A tryptophan stands directly beside the two cysteines of thioredoxin's active site, a wide, flat, greasy ring next to the chemistry that lets this protein reduce disulfide bonds. The target here is thioredoxin from Enterobacterales.

Target sequence: MAEMKDYSENNFHEVEWEEGISVVRFHAPWCPPCRSSSDVFEKFAEGLDASVHAGRVNTDTAPALAVRYEIWGLPTVIMFRDGQEVKRINGVKSLSVYRNAFEKI

That tryptophan is Trp30. Around it lie Pro32 and Pro33, the positively charged Arg35, a nonpolar helix patch of Pro63, Ala64, Ala66 and Val67, and a loop running from Glu70 through Ile71, Trp72, Gly73 and Leu74. Everything below, structures and binding effects alike, is computed; nothing has been measured.

The binder is a 92-residue helical miniprotein. Its helix 3 supplies most of the starting interface, with helices 2 and 4 on either side. Each design changes one or two residues of the best version so far, called the reference.

Starting binder: MLSKKELRKIFEEYMKAETGSEEAREEFRSFAEKVLERGSPHDEEAEYLLNQFVHIPKLIEVFRKEGDEEILKKAKKKLKEVKKELRKLLSQ

## p.Glu37Ile and p.Ala75Gln

This design carries one mutation in helix 2 and one in helix 4, and the modelled interaction gets weaker. The reference remains the starting binder. There, Glu37 touches the target's Pro32 and forms a salt bridge with Arg35. Ile37 gains contacts with Pro33 and Ser36 but has no charge to offer Arg35, which may be part of the cost. Gln75 still touches Trp72, as Ala75 does. The two mutations are not separated.

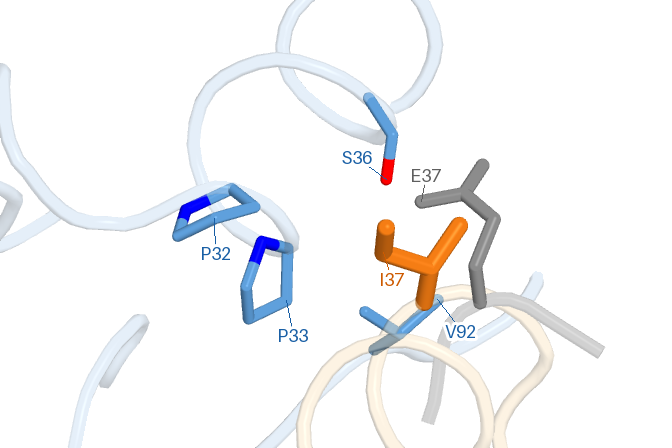
Close-up of p.Glu37Ile near target residues Pro32, Pro33 and Ser36, with the old side chain gray, the new one orange, the target's residues blue, and the old binder laid onto the new pose. Each close-up shows one of several predicted models, with close polar atoms joined by dashes; the text follows the consensus of the predictions, so the two can differ.

## p.His55Gln and p.Ile56Val

With these neighboring helix 3 mutations, the design is predicted to improve binding, and it becomes the new reference. His55 touches Trp30, Thr59, Ile71, Trp72 and Leu74, and hydrogen-bonds to Thr59 and to the backbone of Ile71 and Trp72. Gln55 keeps the bonds to Thr59 and the Ile71 backbone, plus contacts with Trp72 and Leu74. Val56 touches Trp72, as Ile56 does. Glutamine's polar side chain suits the retained hydrogen bonds, but the shorter contact list doesn't explain a gain.

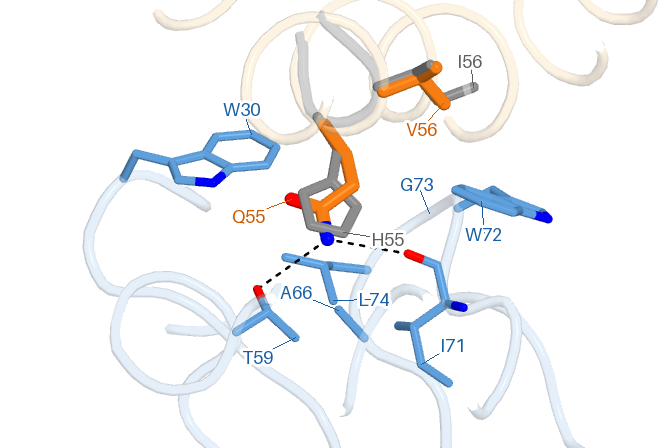
Close-up of p.His55Gln and p.Ile56Val, with target residues including Trp30, Thr59, Ile71, Trp72 and Leu74.

## p.Tyr48Ser and p.Lys58Arg

Both mutations sit in helix 3, and together they are predicted to impair binding, so they are not kept. In the reference, Tyr48 lies against the target's Gly73, Asn90 and Gly91; Ser48 holds no lasting contact. Arg58 does what Lys58 does, touching Trp30 and pairing its positive charge with Asp60. Serine is probably too small to replace the tyrosine ring, though the pair alone can't prove that this is the cause.

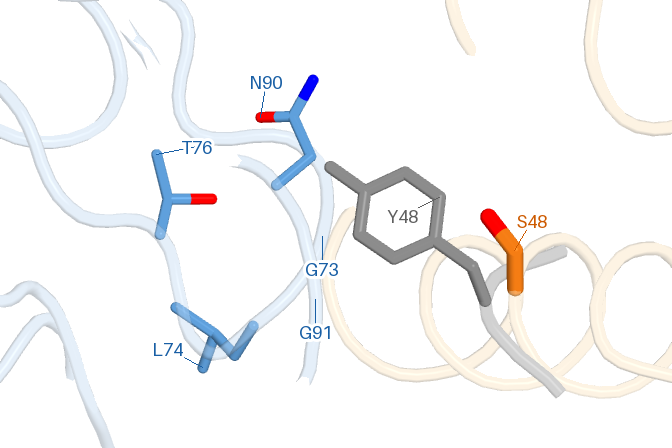
Close-up of p.Tyr48Ser, with target residues Gly73, Leu74, Thr76, Asn90 and Gly91.

## p.Lys58Arg and p.Lys74Tyr

Here p.Lys58Arg returns, now beside a helix 4 mutation, and the combination is predicted to be neutral. The reference is unchanged. Arg58 again keeps the contact with Trp30 and the salt bridge with Asp60. Lys74 touches Glu70 and Trp72 and forms a salt bridge with Glu70; Tyr74 gives up that charge pairing but hydrogen-bonds to Glu70, keeps both contacts and adds Val67. Meanwhile the binder's Leu59 loses Val67. The new hydrogen bond and aromatic contact may roughly offset the lost salt bridge.

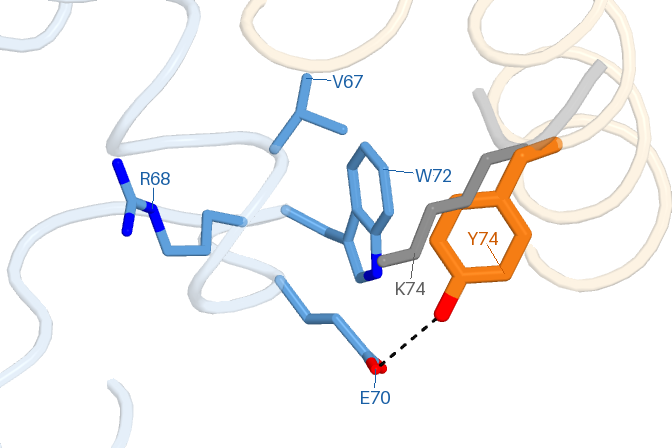
Close-up of p.Lys74Tyr, with target residues Val67, Arg68, Glu70 and Trp72.

## p.Tyr48Leu

This single mutation returns to helix 3's Tyr48, and the design is less likely to bind, by the model. Tyr48 stays in the reference. Its contacts with the target's Gly73, Asn90 and Gly91 all disappear when leucine takes its place. Leucine is greasy but smaller than tyrosine and has no aromatic ring, so being nonpolar is apparently not enough here. Because nothing else changes, the loss belongs to this mutation.

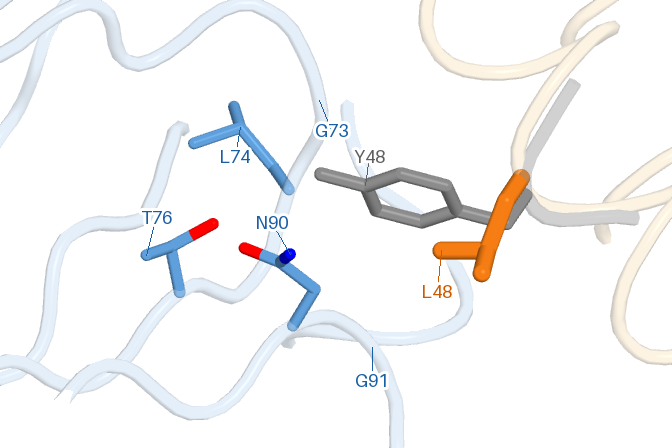
Close-up of p.Tyr48Leu, with target residues Gly73, Leu74, Thr76, Asn90 and Gly91.

## p.Asn51Tyr and p.Leu59Arg

These two helix 3 mutations are predicted to be strongly deleterious, and neither is carried forward. In the reference, Asn51 touches Gly73 and Leu74 and its side chain hydrogen-bonds to Leu74's backbone. Leu59 lies against Pro63, Ala66, Val67 and Trp72. The model can't place the mutant reliably, so its new contacts can't be read. A charged arginine is a poor match for that nonpolar patch, but the bulkier Tyr51 could also be to blame.

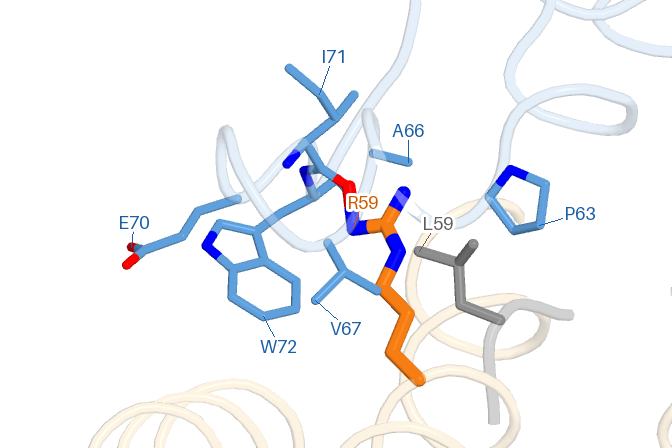
Close-up of p.Leu59Arg, with target residues including Pro63, Ala66, Val67 and Trp72.

## p.Val54Met and p.Phe63Leu

Two nonpolar side chains of helix 3 are exchanged for other nonpolar ones, and the modelled interaction stays about as strong. The reference does not change. Met54 touches Trp30 just as Val54 does. Leu63 keeps Phe63's contacts with Pro63 and Ala64 but loses Val67. Small trades occur elsewhere: Gln55 gains Trp30, for example, while Tyr48 loses Gly91. Preserved nonpolar character is a reasonable explanation for the even result.

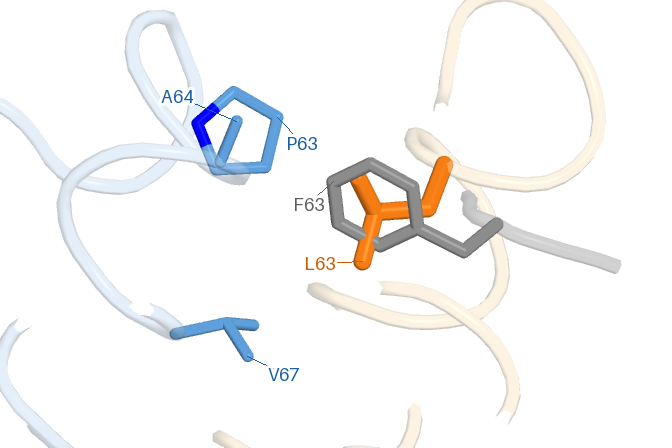
Close-up of p.Phe63Leu, with target residues Pro63, Ala64 and Val67.

## p.Ala75Tyr and p.Lys78Ile

Both mutations lie in helix 4, where Ala75 and Lys78 each touch Trp72. The design is much less likely to bind, by the model, and the reference stands. No trustworthy placement emerges for the mutant, so there are no new contacts to compare. Tyrosine is far bulkier than alanine and may crowd the site, while isoleucine removes a positive charge; the result doesn't say which matters more.

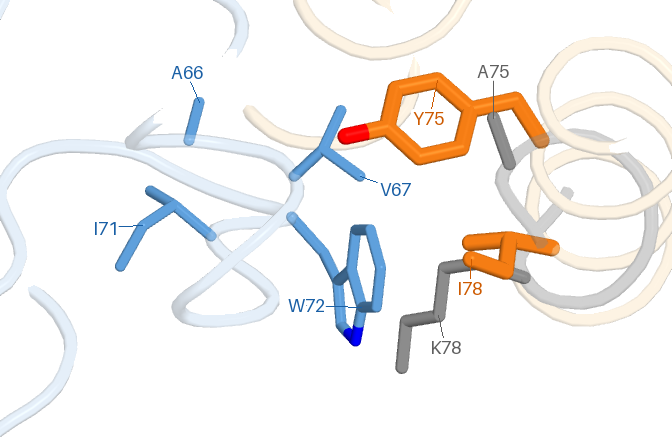
Close-up of p.Ala75Tyr and p.Lys78Ile, with target residues Ala66, Val67, Ile71 and Trp72.

## p.Ala46Phe and p.Lys78Arg

One mutation is in helix 3, the other in helix 4, and as a pair they are predicted to impair binding. The reference keeps Ala46 and Lys78. Position 46 has no lasting target contact with either residue, and Arg78 touches Trp72 as Lys78 does. The only recorded loss is between the binder's Lys74 and the target's Glu70, which keep their salt bridge but pack less closely. That is thin evidence, and the contacts leave the result largely unexplained.

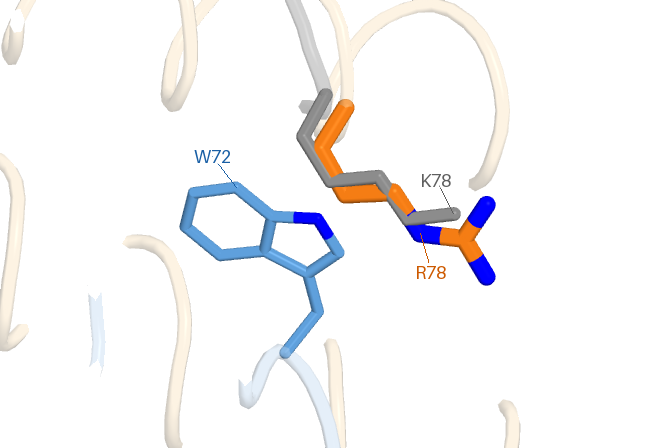
Close-up of p.Lys78Arg beside target residue Trp72.

## p.Gln52Tyr

A single helix 3 mutation makes the modelled interaction much weaker, so Gln52 stays. In the reference, Gln52 touches Trp72. With Tyr52 that contact is gone, and the binder is predicted to sit in a different pose altogether. The larger aromatic side chain probably doesn't fit where glutamine does. Since this mutation is alone, the large loss can be assigned to it.

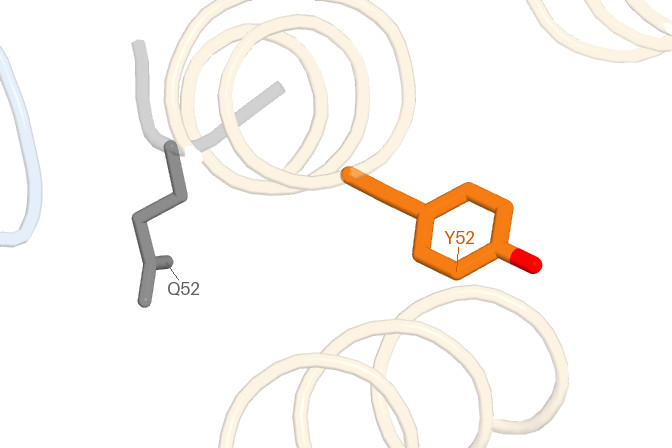
Close-up of p.Gln52Tyr, with the old binder laid onto the new pose and no target residue near enough to be drawn.

## p.Lys78Arg and p.Lys80Glu

These helix 4 mutations, made together, are predicted to be beneficial, and the design becomes the new reference. Arg78 keeps Lys78's contact with Trp72 and its positive charge. Position 80 has no lasting target contact before or after, although its charge flips from positive to negative. The contacts don't account for the gain. Nor can it be credited to p.Lys78Arg, which also appears in the weaker design with p.Ala46Phe.

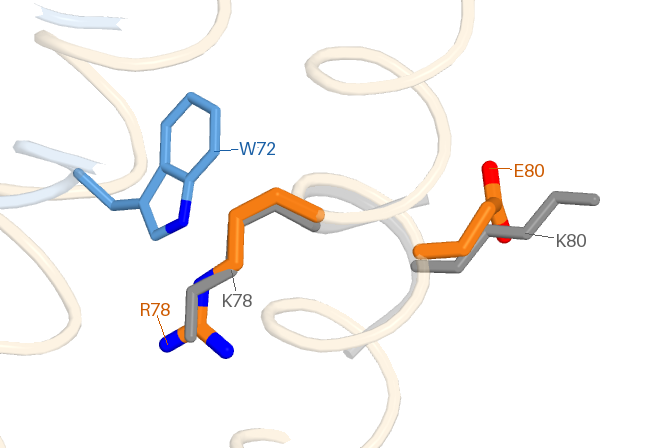
Close-up of p.Lys78Arg and p.Lys80Glu, with target residue Trp72.

## p.Tyr48Asn and p.Arg78Lys

This design changes Tyr48 once more and returns position 78 to lysine. It is predicted to be deleterious, so the reference keeps Tyr48 and Arg78. Asn48 loses the contacts with Gly73, Asn90 and Gly91, as serine and leucine do. Lys78 still touches Trp72. Asparagine, like those two, is smaller than tyrosine and lacks its ring, a likely contributor, but the return to lysine may also matter.

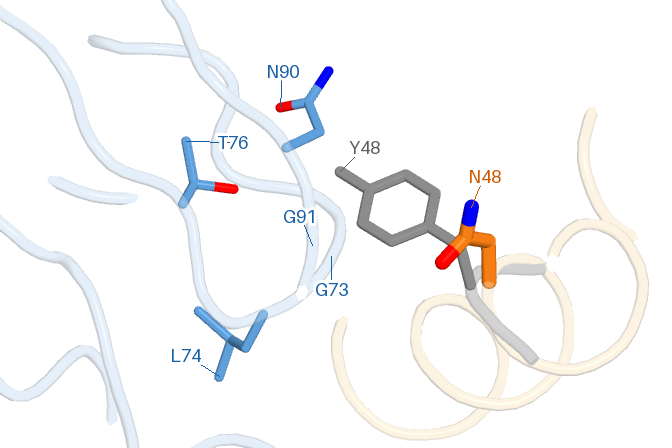
Close-up of p.Tyr48Asn, with target residues Gly73, Leu74, Thr76, Asn90 and Gly91.

## p.Asn51Trp and p.Ala75Tyr

Large aromatic side chains enter helices 3 and 4, and the modelled interaction gets weaker. Neither is kept. Trp51 touches Gly73, Leu74, Asn90 and Gly91 but loses Asn51's hydrogen bond to the Leu74 backbone, a bond Gln55 now makes. Tyr75 still touches Trp72 and hydrogen-bonds to Ile71's backbone. The pose shifts, and helix 2 loses its contacts with Trp30 and Pro32. Added bulk may cause the shift, but more contacts at the mutated positions clearly don't guarantee a better prediction.

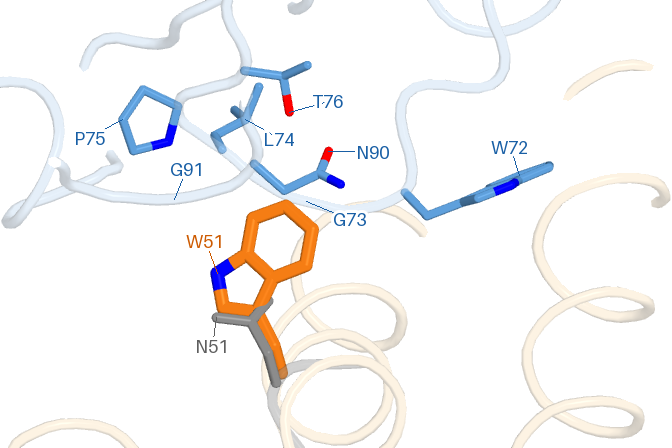
Close-up of p.Asn51Trp, with target residues including Gly73, Leu74, Asn90 and Gly91, and the old binder laid onto the new pose.

## p.Val54Ile

This helix 3 mutation is predicted to be neutral on its own, and the reference keeps valine. Val54 and Ile54 both touch the target's Trp30, and the neighboring Gln55 gains a contact with that ring as well. Isoleucine is only slightly larger than valine and equally nonpolar, which fits the lack of any real change.

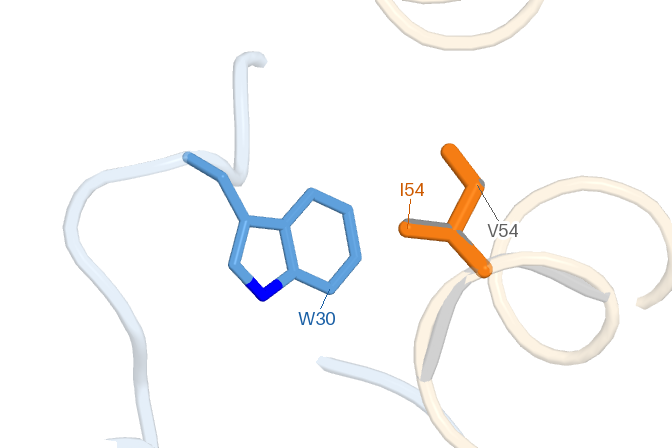
Close-up of p.Val54Ile beside target residue Trp30.

## p.Ala75Gly

Taken alone, this helix 4 mutation is predicted to impair binding; Ala75 remains. Gly75 only grazes Trp72, where alanine makes a proper contact. The pose also shifts: Gln52 and Gln55 gain hydrogen bonds to the backbones of Trp72 and Leu74, while Glu33 loses Trp30, Leu36 loses Pro32, and Glu44 loses its salt bridge with Lys93. Glycine has no side chain beyond a hydrogen, which plausibly explains the weak touch on Trp72.

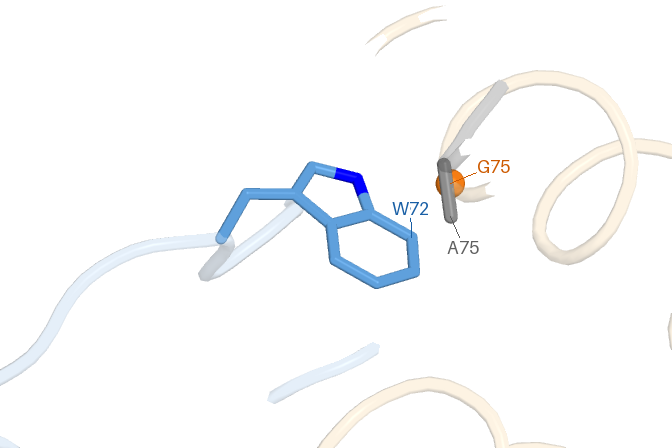
Close-up of p.Ala75Gly near target residue Trp72, with the old binder laid onto the new pose.

## p.Leu36Val and p.Val54Tyr

A helix 2 mutation joins one in helix 3, and the design is predicted to impair binding severely. The reference is retained. Leu36 normally touches Pro32 and Val54 touches Trp30; both contacts vanish, and the pose shifts. Asn51 also loses its hydrogen bond to Leu74's backbone, though Gln55 gains one there. Tyrosine is much larger than the valine it replaces and may not fit, but the effect of Val36 can't be separated out.

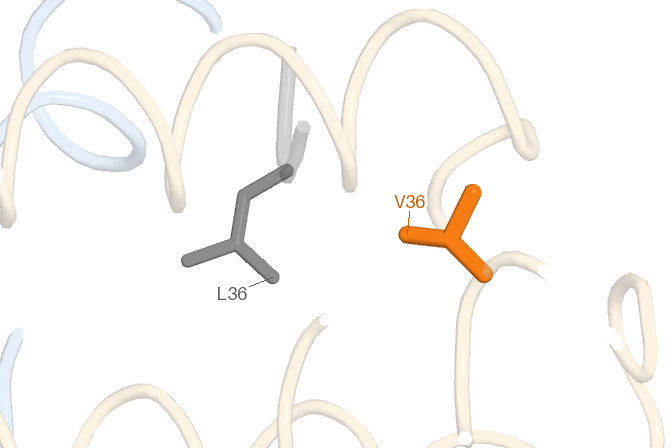
Close-up of p.Leu36Val, with the old binder laid onto the new pose and no target residue near enough to be drawn.

## p.Val62Ile

By the model, this helix 3 mutation leaves binding essentially unchanged, and valine stays in the reference. Both Val62 and Ile62 touch the target's Pro63, with no other change in contacts. The two side chains are similar in size and equally nonpolar, so an even result is unsurprising.

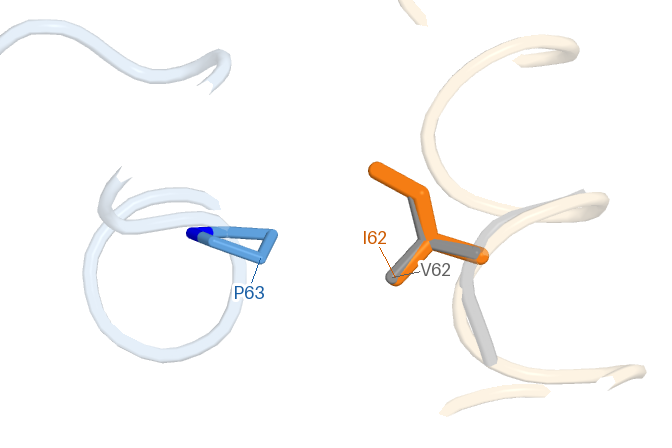
Close-up of p.Val62Ile beside target residue Pro63.

## p.Leu50Met

This single helix 3 mutation makes the design more likely to bind, by the model, and it is carried forward. Neither Leu50 nor Met50 has a lasting target contact, so any effect must be indirect. Contacts move from one helix to another: helix 2's Glu33, Leu36 and Glu37 lose Trp30 and Pro32, while helix 1's Ile10 and Glu13 reach Pro32, and Glu13 forms a salt bridge with Arg35. How methionine brings this about isn't shown.

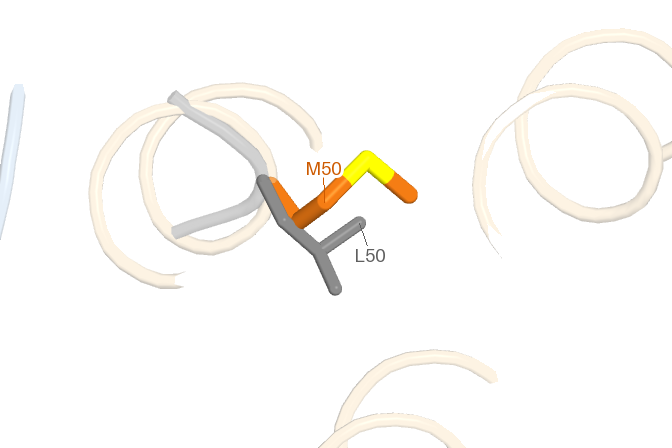
Close-up of p.Leu50Met, with no target residue near enough to be drawn.

## The best design

The last reference is the best design overall, with predicted binding far better than the starting binder's. It combines p.Leu50Met, p.His55Gln, p.Ile56Val, p.Lys78Arg and p.Lys80Glu.

Final binder: MLSKKELRKIFEEYMKAETGSEEAREEFRSFAEKVLERGSPHDEEAEYLMNQFVQVPKLIEVFRKEGDEEILKKAKKRLEEVKKELRKLLSQ

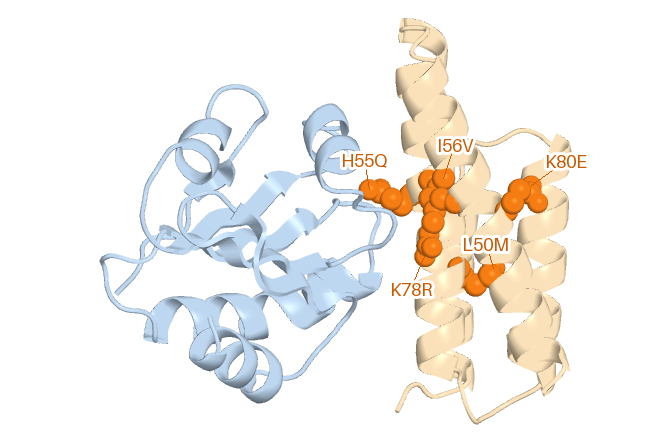
The whole final complex, with the target pale blue, the binder pale orange, and the side chains that differ from the starting design shown as orange spheres.

## What this target wants from a binder

The predictions favor a binder whose helix 3 carries the center of the interface. Tyr48 belongs against Gly73, Asn90 and Gly91: serine, leucine and asparagine all lose those contacts in weaker designs, and leucine does so alone. Position 52 favors glutamine over tyrosine. Gln55 suits the hydrogen bonds to Thr59 and Ile71's backbone, though its benefit is known only together with p.Ile56Val. Asn51 bonds to Leu74's backbone, and both larger aromatics tried there come in weaker pairs.

Trp30 and the Pro63 patch call for nonpolar side chains. Valine or isoleucine serves equally at positions 54 and 62. Leu59 and Phe63 also face the patch; leucine at 63 is tolerated in a neutral pair, while arginine at 59 appears in a much weaker one.

In helix 4, alanine is the best residue tried at position 75 beneath Trp72. Glycine is worse alone, and glutamine and tyrosine appear only in weaker pairs. Arg78 is a reasonable choice, but its own contribution is unresolved.

Charge should match its surroundings: a negative side chain near Arg35, and a positive one near Asp60 and Glu70, although tyrosine is tolerated near Glu70 in a neutral pair. The main things to avoid are extra bulk at position 52, lost aromatic contact at 48, and the assumption that more contacts mean stronger predicted binding. Met50 adds the opposite caution: a residue that never touches the target can still change the prediction.